Sequence changes in a minibinder against HypA

The target was the putative hydrogenase nickel insertion protein HypA from Corynebacterium.

Target sequence: MTSTVVVFHIATPARLGARFESVHEVALSTQLARLVSKAAEGRRVLTVRLEIGALRQVVPETLVYAWGFVTKNTQLEGAELDVAWVPVRLRCAEGHVTEKQGWGFGCDYCDASTTVVTGEEFRVIDIDVEAS

Starting binder sequence: QLPVQTYRVRIERTPDGGPAIPAIRFRLPERPYEPTEEELRRGTIEIDVRARSLDEAEEKAERELRRYFPLQ

In silico complex, binder last:
């Protein structure tokens, strides 16, 4: 009985018979499933629309896989995730707005300190549920 | 007592010409919405319903169906 090694393209160790899944995305999917189940009020869920900020460090393919895993054999099985990805935006004390592609919290225009305006989101925009 | 929320109910004209409710959207921050004349002609609209549950929202939408898709 040979286990299949599943390799994700995010620094995943490979071993014969080992599977690796991100604990972060599983925890987020579990939290999401609880929220969606409450909102659905016992109805079948068709679609979940989310906003997720880049600072959440969520890998899209890993999230979709974790969602399928968490929802399997539940009322949520088959519900699709529709994710709106939100970039990091910073505002400095001088009022400049900087959008970052990666990590870094400095203003692109000056040396003033910054605060995060967007990029920390993890919220359900809405869900579509089947009529009775 | 459960809070009143806004639900967005999709209403479609079936091939037989009658209305159906295939889905209900549990809501989001938003703008109020009224069907346009073009949407009514196409036979697919969404309406906003204030209710305390999905069951109540569906019941209210069913009472409103005939405004948008009168029986022939």
């Amino acid at each position: 009985m040979t286990s299949t090694v599943v390799v994700f393209h995010i620094a995943t160790p490979a071993r014969l018979g080992a599977r690796f899944e991100s604990v972060h995305e599983v925890a987020l999917s579990t939290q999401l499933a609880r929220l969606v189940s409450k909102a659905a009020e016992g109805r079948r869920v068709l679609t979940v629309r989310l906003e997720i900020g880049a600072l959440r460090q969520v890998v899209p393919e890993t999230l979709v896989y974790a969602w399928g895993f968490v929802t399997k054999n539940t009322q949520l099985e088959g519900a699709e995730l529709d994710v709106a990805w939100v970039p990091v935006r910073l505002r400095c004390a001088e009022g400049h707005v900087t959008e970052k592609q990666g990590w870094g919290f400095g203003c692109d225009y000056c040396d003033a300190s910054t605060t995060v305006v967007t990029g920390e989101e993890f919220r359900v925009i809405d869900i579509d549920v089947e009529a009775s | 007592q459960l809070p009143v929320q806004t639900y967005r109910v999709r209403i479609e004209r079936t091939p037989d010409g009658g209305p159906a409710i295939p889905a209900i959207r549990f809501r989001l921050p938003e703008r109020p919405y009224e069907p346009t004349e073009e949407e009514l002609r196409r036979g697919t609209i969404e309406i906003d319903v204030r209710a305390r549950s999905l069951d109540e929202a569906e019941e209210k939408a069913e009472r409103e169906l005939r405004r948008y898709f009168p029986l022939q």

All structures and outcomes here came from a computational model's assessment of the interface, and none was measured.

Trial 1 changed proline 22 to methionine, arginine 25 to leucine and phenylalanine 26 to isoleucine in the binder's second strand. Predicted binding was far weaker than for the starting design, which remained the parent, the design on which replacements were made. Pro22 and Phe26 had formed backbone hydrogen bonds with target Ala131 and Ile127, respectively. Phe26 had also rested against target Ala39 and Ile127, while Arg25 had formed salt bridges with target Asp126 and Asp128, despite the target's positive Arg49 nearby. The variant could not be placed reliably. Losing the charge or the aromatic ring may have hurt, but the effects could not be separated.

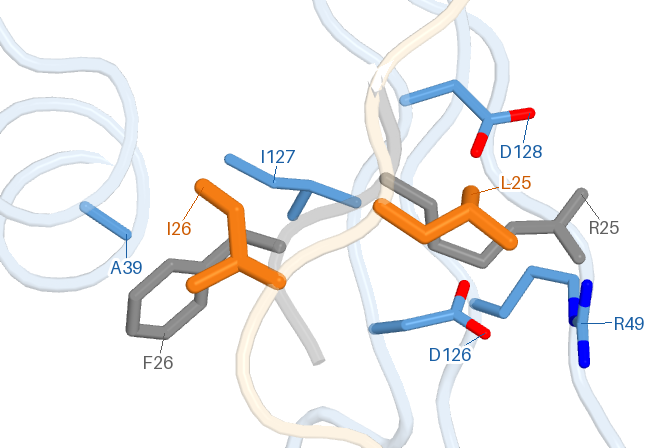
Arginine 25 to leucine and phenylalanine 26 to isoleucine on the parent's pose, with old side chains gray, new ones orange, and target Ala39, Arg49, Asp126, Ile127 and Asp128 blue. Only one of the repeated predictions is pictured each time, with dashes for its possible hydrogen bonds; some don't hold up in repeat predictions, and the text doesn't count them.

Trial 2, alanine 23 to serine in the same strand, ranked lower. Ala23 had only grazed target Leu46, Val129 and Ala131. A hydroxyl may have suited these nonpolar neighbors less well, although the variant's position was too uncertain to tell.

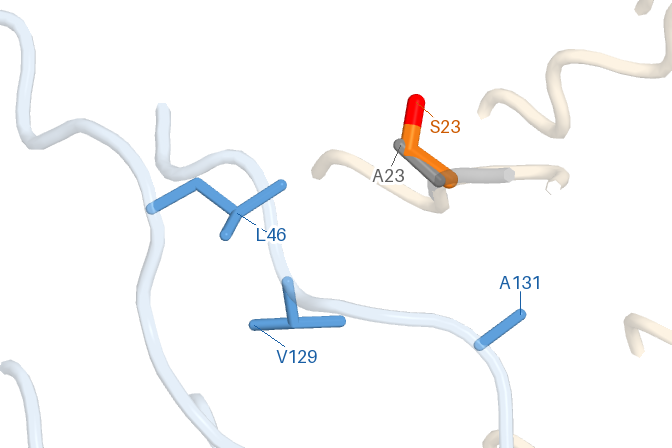
Alanine 23 to serine on the parent's pose, beside target Leu46, Val129 and Ala131.

Trial 3 combined proline 22 to serine, arginine 27 to valine and glutamate 58 to serine. The result was a much poorer predicted binder, with no dependable placement. Pro22 had bonded through its backbone, and Arg27, in the loop after the strand, had only brushed target Ile125 and Asp126. Glu58, in the second helix, had made a salt bridge with target Arg43, packed against target Ala131 and hydrogen-bonded to target Ser132. Its loss was a plausible cause, though not an isolated one.

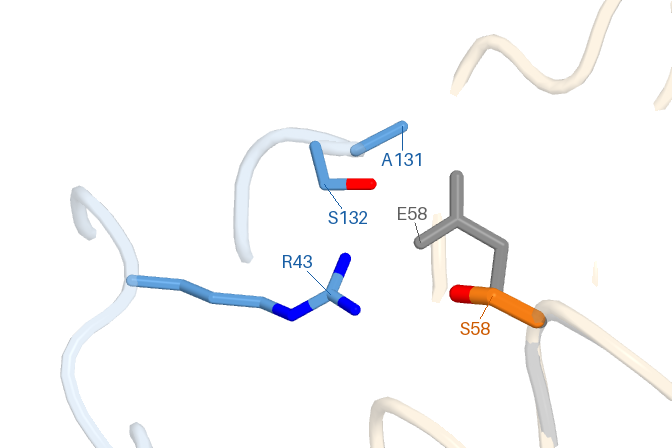
Glutamate 58 to serine on the parent's pose, with target Arg43, Ala131 and Ser132.

In trial 4, changing glutamate 62 to arginine made predicted binding weaker. This second-helix residue had no consistent target contact, and the variant's placement was uncertain, so contacts did not explain the cost of reversing the charge.

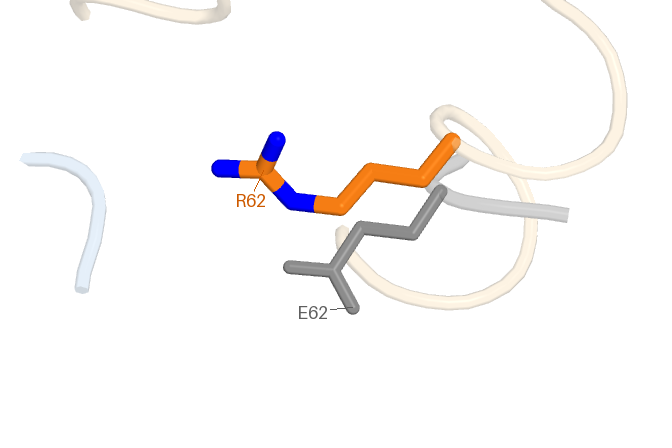
Glutamate 62 to arginine, with no target residue near enough to draw.

Trial 5 changed leucine 71 to proline, in a loop near the binder's end, and ranked lower. Leu71 had no lasting partner on the target, and the new complex was unreliable, leaving the cause unclear.

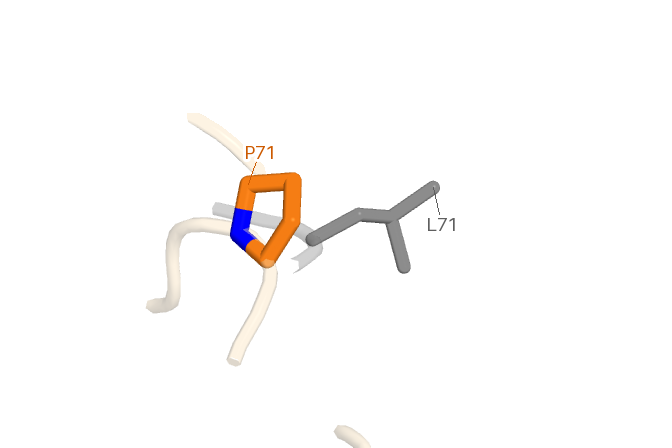
Leucine 71 to proline, with no target residue close by.

Trial 6, glutamate 30 to methionine, gave a poorer predicted binder that lacked a trustworthy pose. Glu30 lay in a loop without steadily touching the target, so no lost contact accounted for the result.

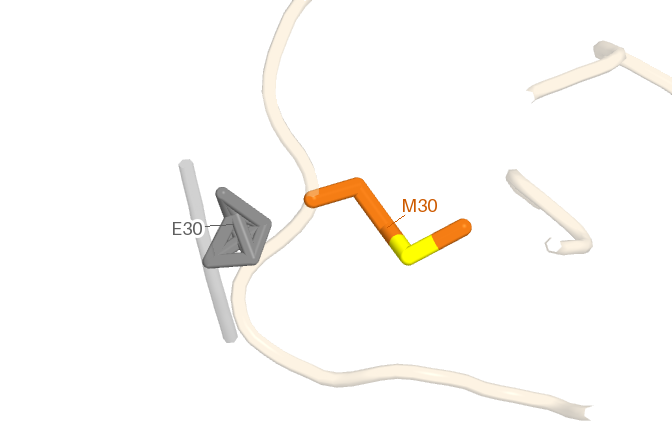
Glutamate 30 to methionine on the parent's pose, with no target residue in range.

Trial 7 changed arginine 25 to aspartate, phenylalanine 26 to arginine and leucine 54 to serine. It ranked far lower. Leu54, in the second helix, had nestled against target Ala40, Glu41, Arg43 and Val129, with a backbone hydrogen bond to Glu41. No reliable complex emerged, and each replacement could have contributed: Asp25 brought negative charge toward the target's aspartates, Arg26 put charge at a hydrophobic site, and Ser54 offered little packing surface.

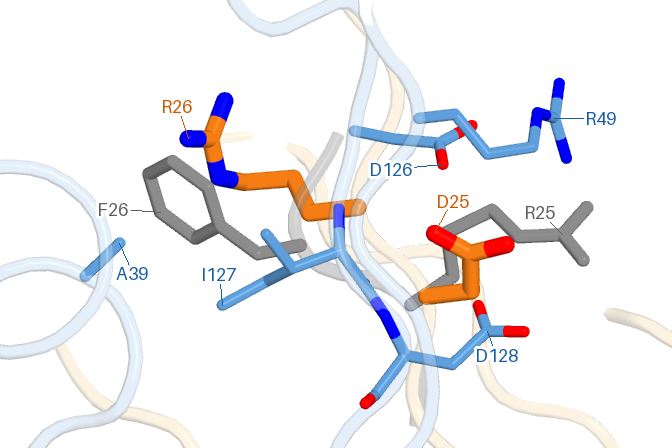
Phenylalanine 26 to arginine and arginine 25 to aspartate on the parent's pose, with target Ala39, Arg49, Asp126, Ile127 and Asp128.

With isoleucine 24 to glutamine in trial 8, predicted binding was far weaker. Ile24 had paired its backbone with that of target Val129. Glutamine can make the same bond, but beta-branched isoleucine favors strand geometry more, so the replacement may have loosened the pairing. The variant's uncertain pose could not confirm this.

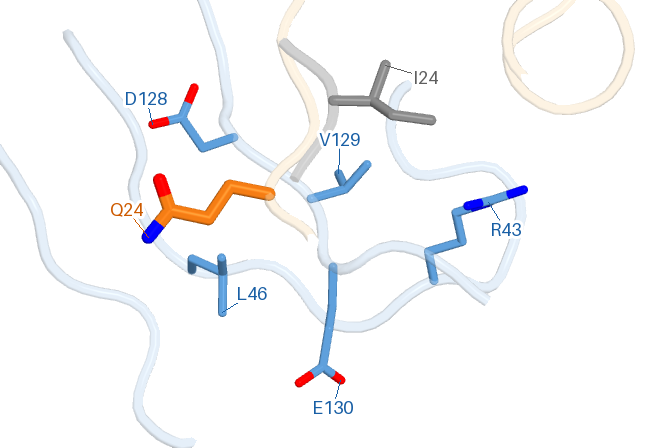
Isoleucine 24 to glutamine on the parent's pose, among target Arg43, Leu46, Asp128, Val129 and Glu130.

Trial 9, leucine 28 to proline, ranked lower. Neither residue kept contact with the target from this loop position. Elsewhere, binder Tyr7 gained a hydrogen bond to target Glu41, and binder Arg10 came close to target Arg49. Repulsion between the arginines, or proline's constraint on the loop, may have outweighed the new bond.

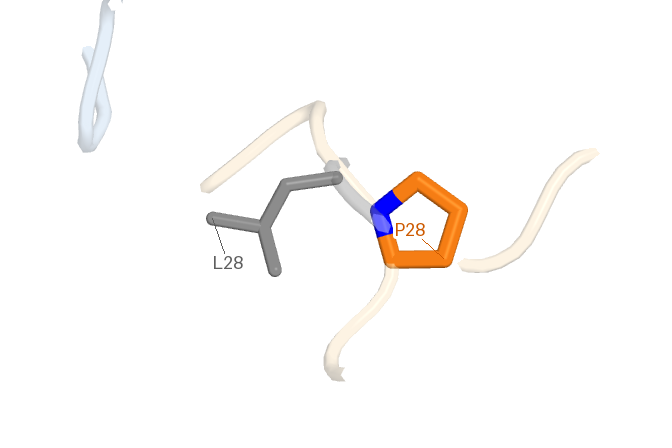
Leucine 28 to proline, with the parent laid onto the new pose and no target residue nearby.

Trial 10 changed aspartate 55 to alanine in the second helix and produced a much poorer predicted binder. Asp55 had formed a salt bridge with target Arg43, which alanine cannot do, and the variant had no well-defined position. Because this replacement stood alone, it suggested that the charge pair mattered. The starting design was still the parent.

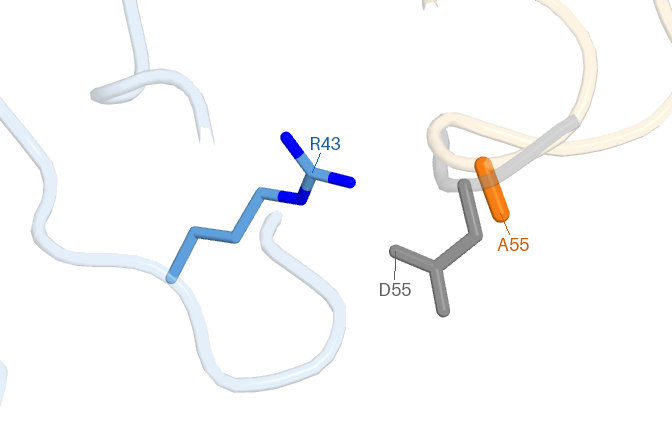
Aspartate 55 to alanine, beside target Arg43.

Trial 11 combined alanine 23 to serine, arginine 27 to glycine and leucine 28 to arginine. Predicted binding was far stronger, and this design became the parent. Where Leu28 had lacked a steady partner, Arg28 packed against target Ile125 and made a backbone hydrogen bond with it, extending the strand pairing. Ser23 and Gly27, like their predecessors, touched the target only lightly. Binder Phe26 gained packing with target Val129, while binder Arg25 lost its salt bridge to target Asp128. Glycine's flexibility may have helped Arg28 settle, but no single replacement could be credited, and Ser23 alone had ranked lower.

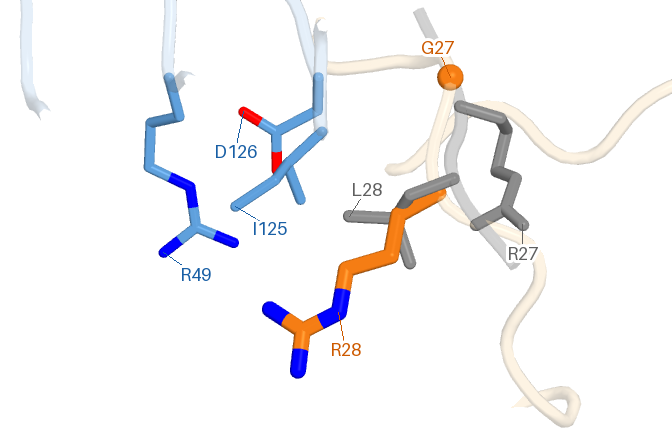
Leucine 28 to arginine and arginine 27 to glycine, with target Arg49, Ile125 and Asp126.

Trial 12, proline 22 to threonine, ranked higher and was carried forward. The backbone bond to target Ala131 persisted, and binder Ser23 gained a hydrogen bond to target Asp128. Threonine suits strands better than proline and may have helped align its neighbor. Methionine and serine had been tried here only alongside other replacements, so they offered no clean comparison.

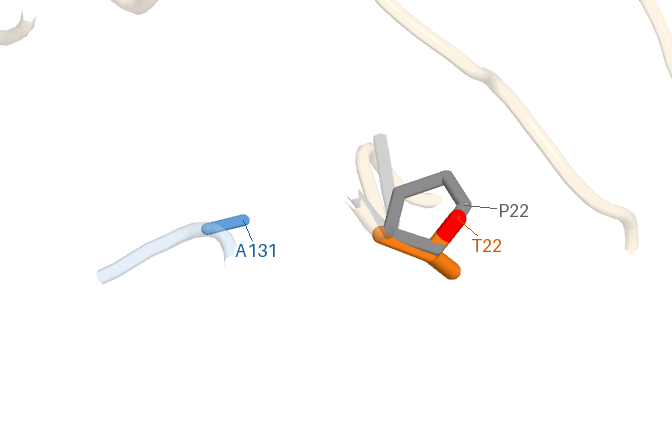
Proline 22 to threonine, next to target Ala131.

Changing proline 19 to alanine in trial 13 gave a better predicted binder, which became the parent. Neither residue consistently met the target, so contacts did not explain the gain. Restoring a backbone NH may have helped the second strand form.

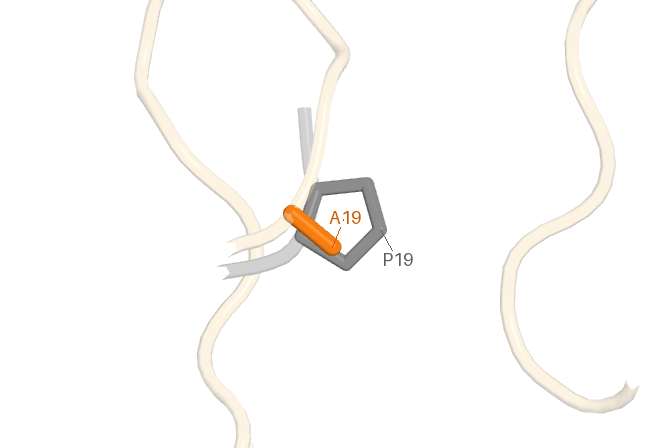
Proline 19 to alanine, with no target residue within drawing distance.

Trial 14, alanine 20 to serine, left predicted binding about the same, and the parent was kept. This strand position had no regular target contact before or after, consistent with a small replacement making little difference.

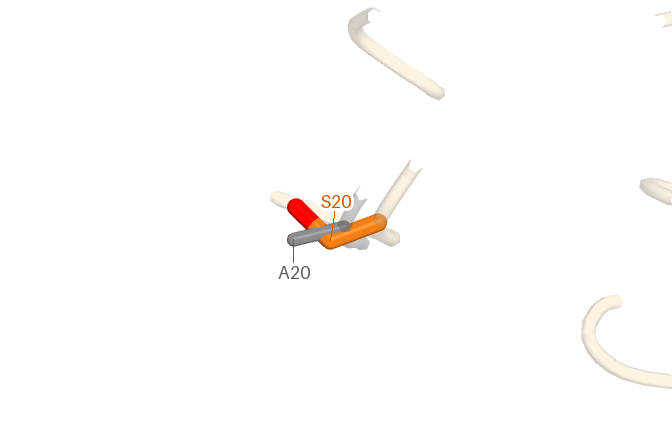
Alanine 20 to serine, with no target residue close enough to show.

In trial 15, phenylalanine 26 to tryptophan ranked lower. Trp26 retained the packing with target Ala39, Ile127 and Val129 and the backbone bond to Ile127, so the contacts alone gave no reason. The larger ring may have fitted the site less comfortably.

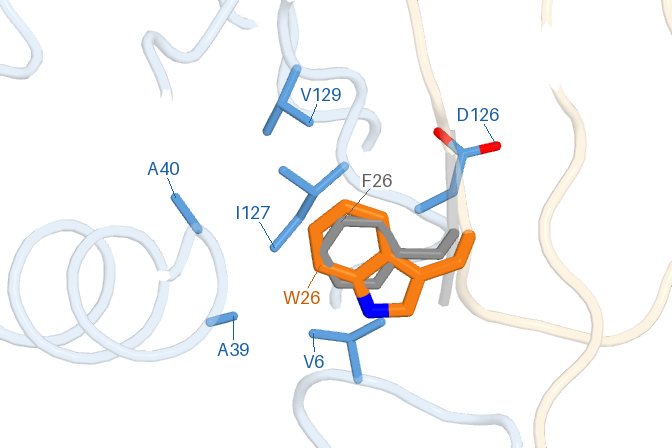
Phenylalanine 26 to tryptophan, with the parent laid onto the new pose, among target Val6, Ala39, Ala40, Asp126, Ile127 and Val129.

Trial 16 changed glutamate 58 to phenylalanine, and predicted binding became far weaker. The variant could not be positioned with confidence. An aromatic ring can supply neither Glu58's salt bridge with target Arg43 nor its hydrogen bonds with target Ser132, which probably explained the drop and agreed with trial 3.

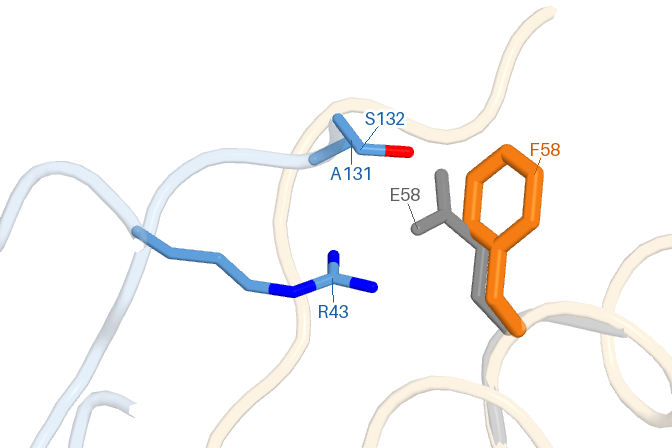
Glutamate 58 to phenylalanine on the parent's pose, with target Arg43, Ala131 and Ser132.

The best design came from trial 13. It carried Ala19, Thr22, Ser23, Gly27 and Arg28, ranked far higher than the start, and had a confidently predicted interface.

Final binder sequence: QLPVQTYRVRIERTPDGGAAITSIRFGRPERPYEPTEEELRRGTIEIDVRARSLDEAEEKAERELRRYFPLQ

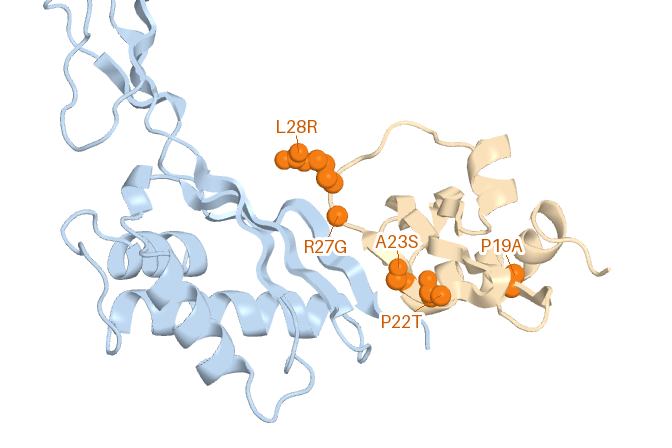
The final complex, with the target pale blue, the binder pale orange and side chains that differ from the start as orange spheres.

The predictions favored a binder that paired its backbone along target Ile125 to Ala131, using binder positions 22, 24, 26 and 28. Strand-friendly Thr22 and Ile24 suited this stretch, with Phe26 covering the target's hydrophobic Ala39, Ile127 and Val129. Polar and positive side chains met the target's acids: in the final model, binder Ser23 hydrogen-bonded to target Asp128, while binder Arg25 and Arg28 formed salt bridges with target Asp126 and Glu51, respectively. Ser23, Gly27 and Arg28 were supported only as a set.

On the binder's second helix, the predictions favored keeping hydrophobic Leu54 and the acids Asp55 and Glu58 around target Arg43. They argued against removing either acid, against glutamine at 24 or tryptophan at 26, and against proline at 19, 22 or 28.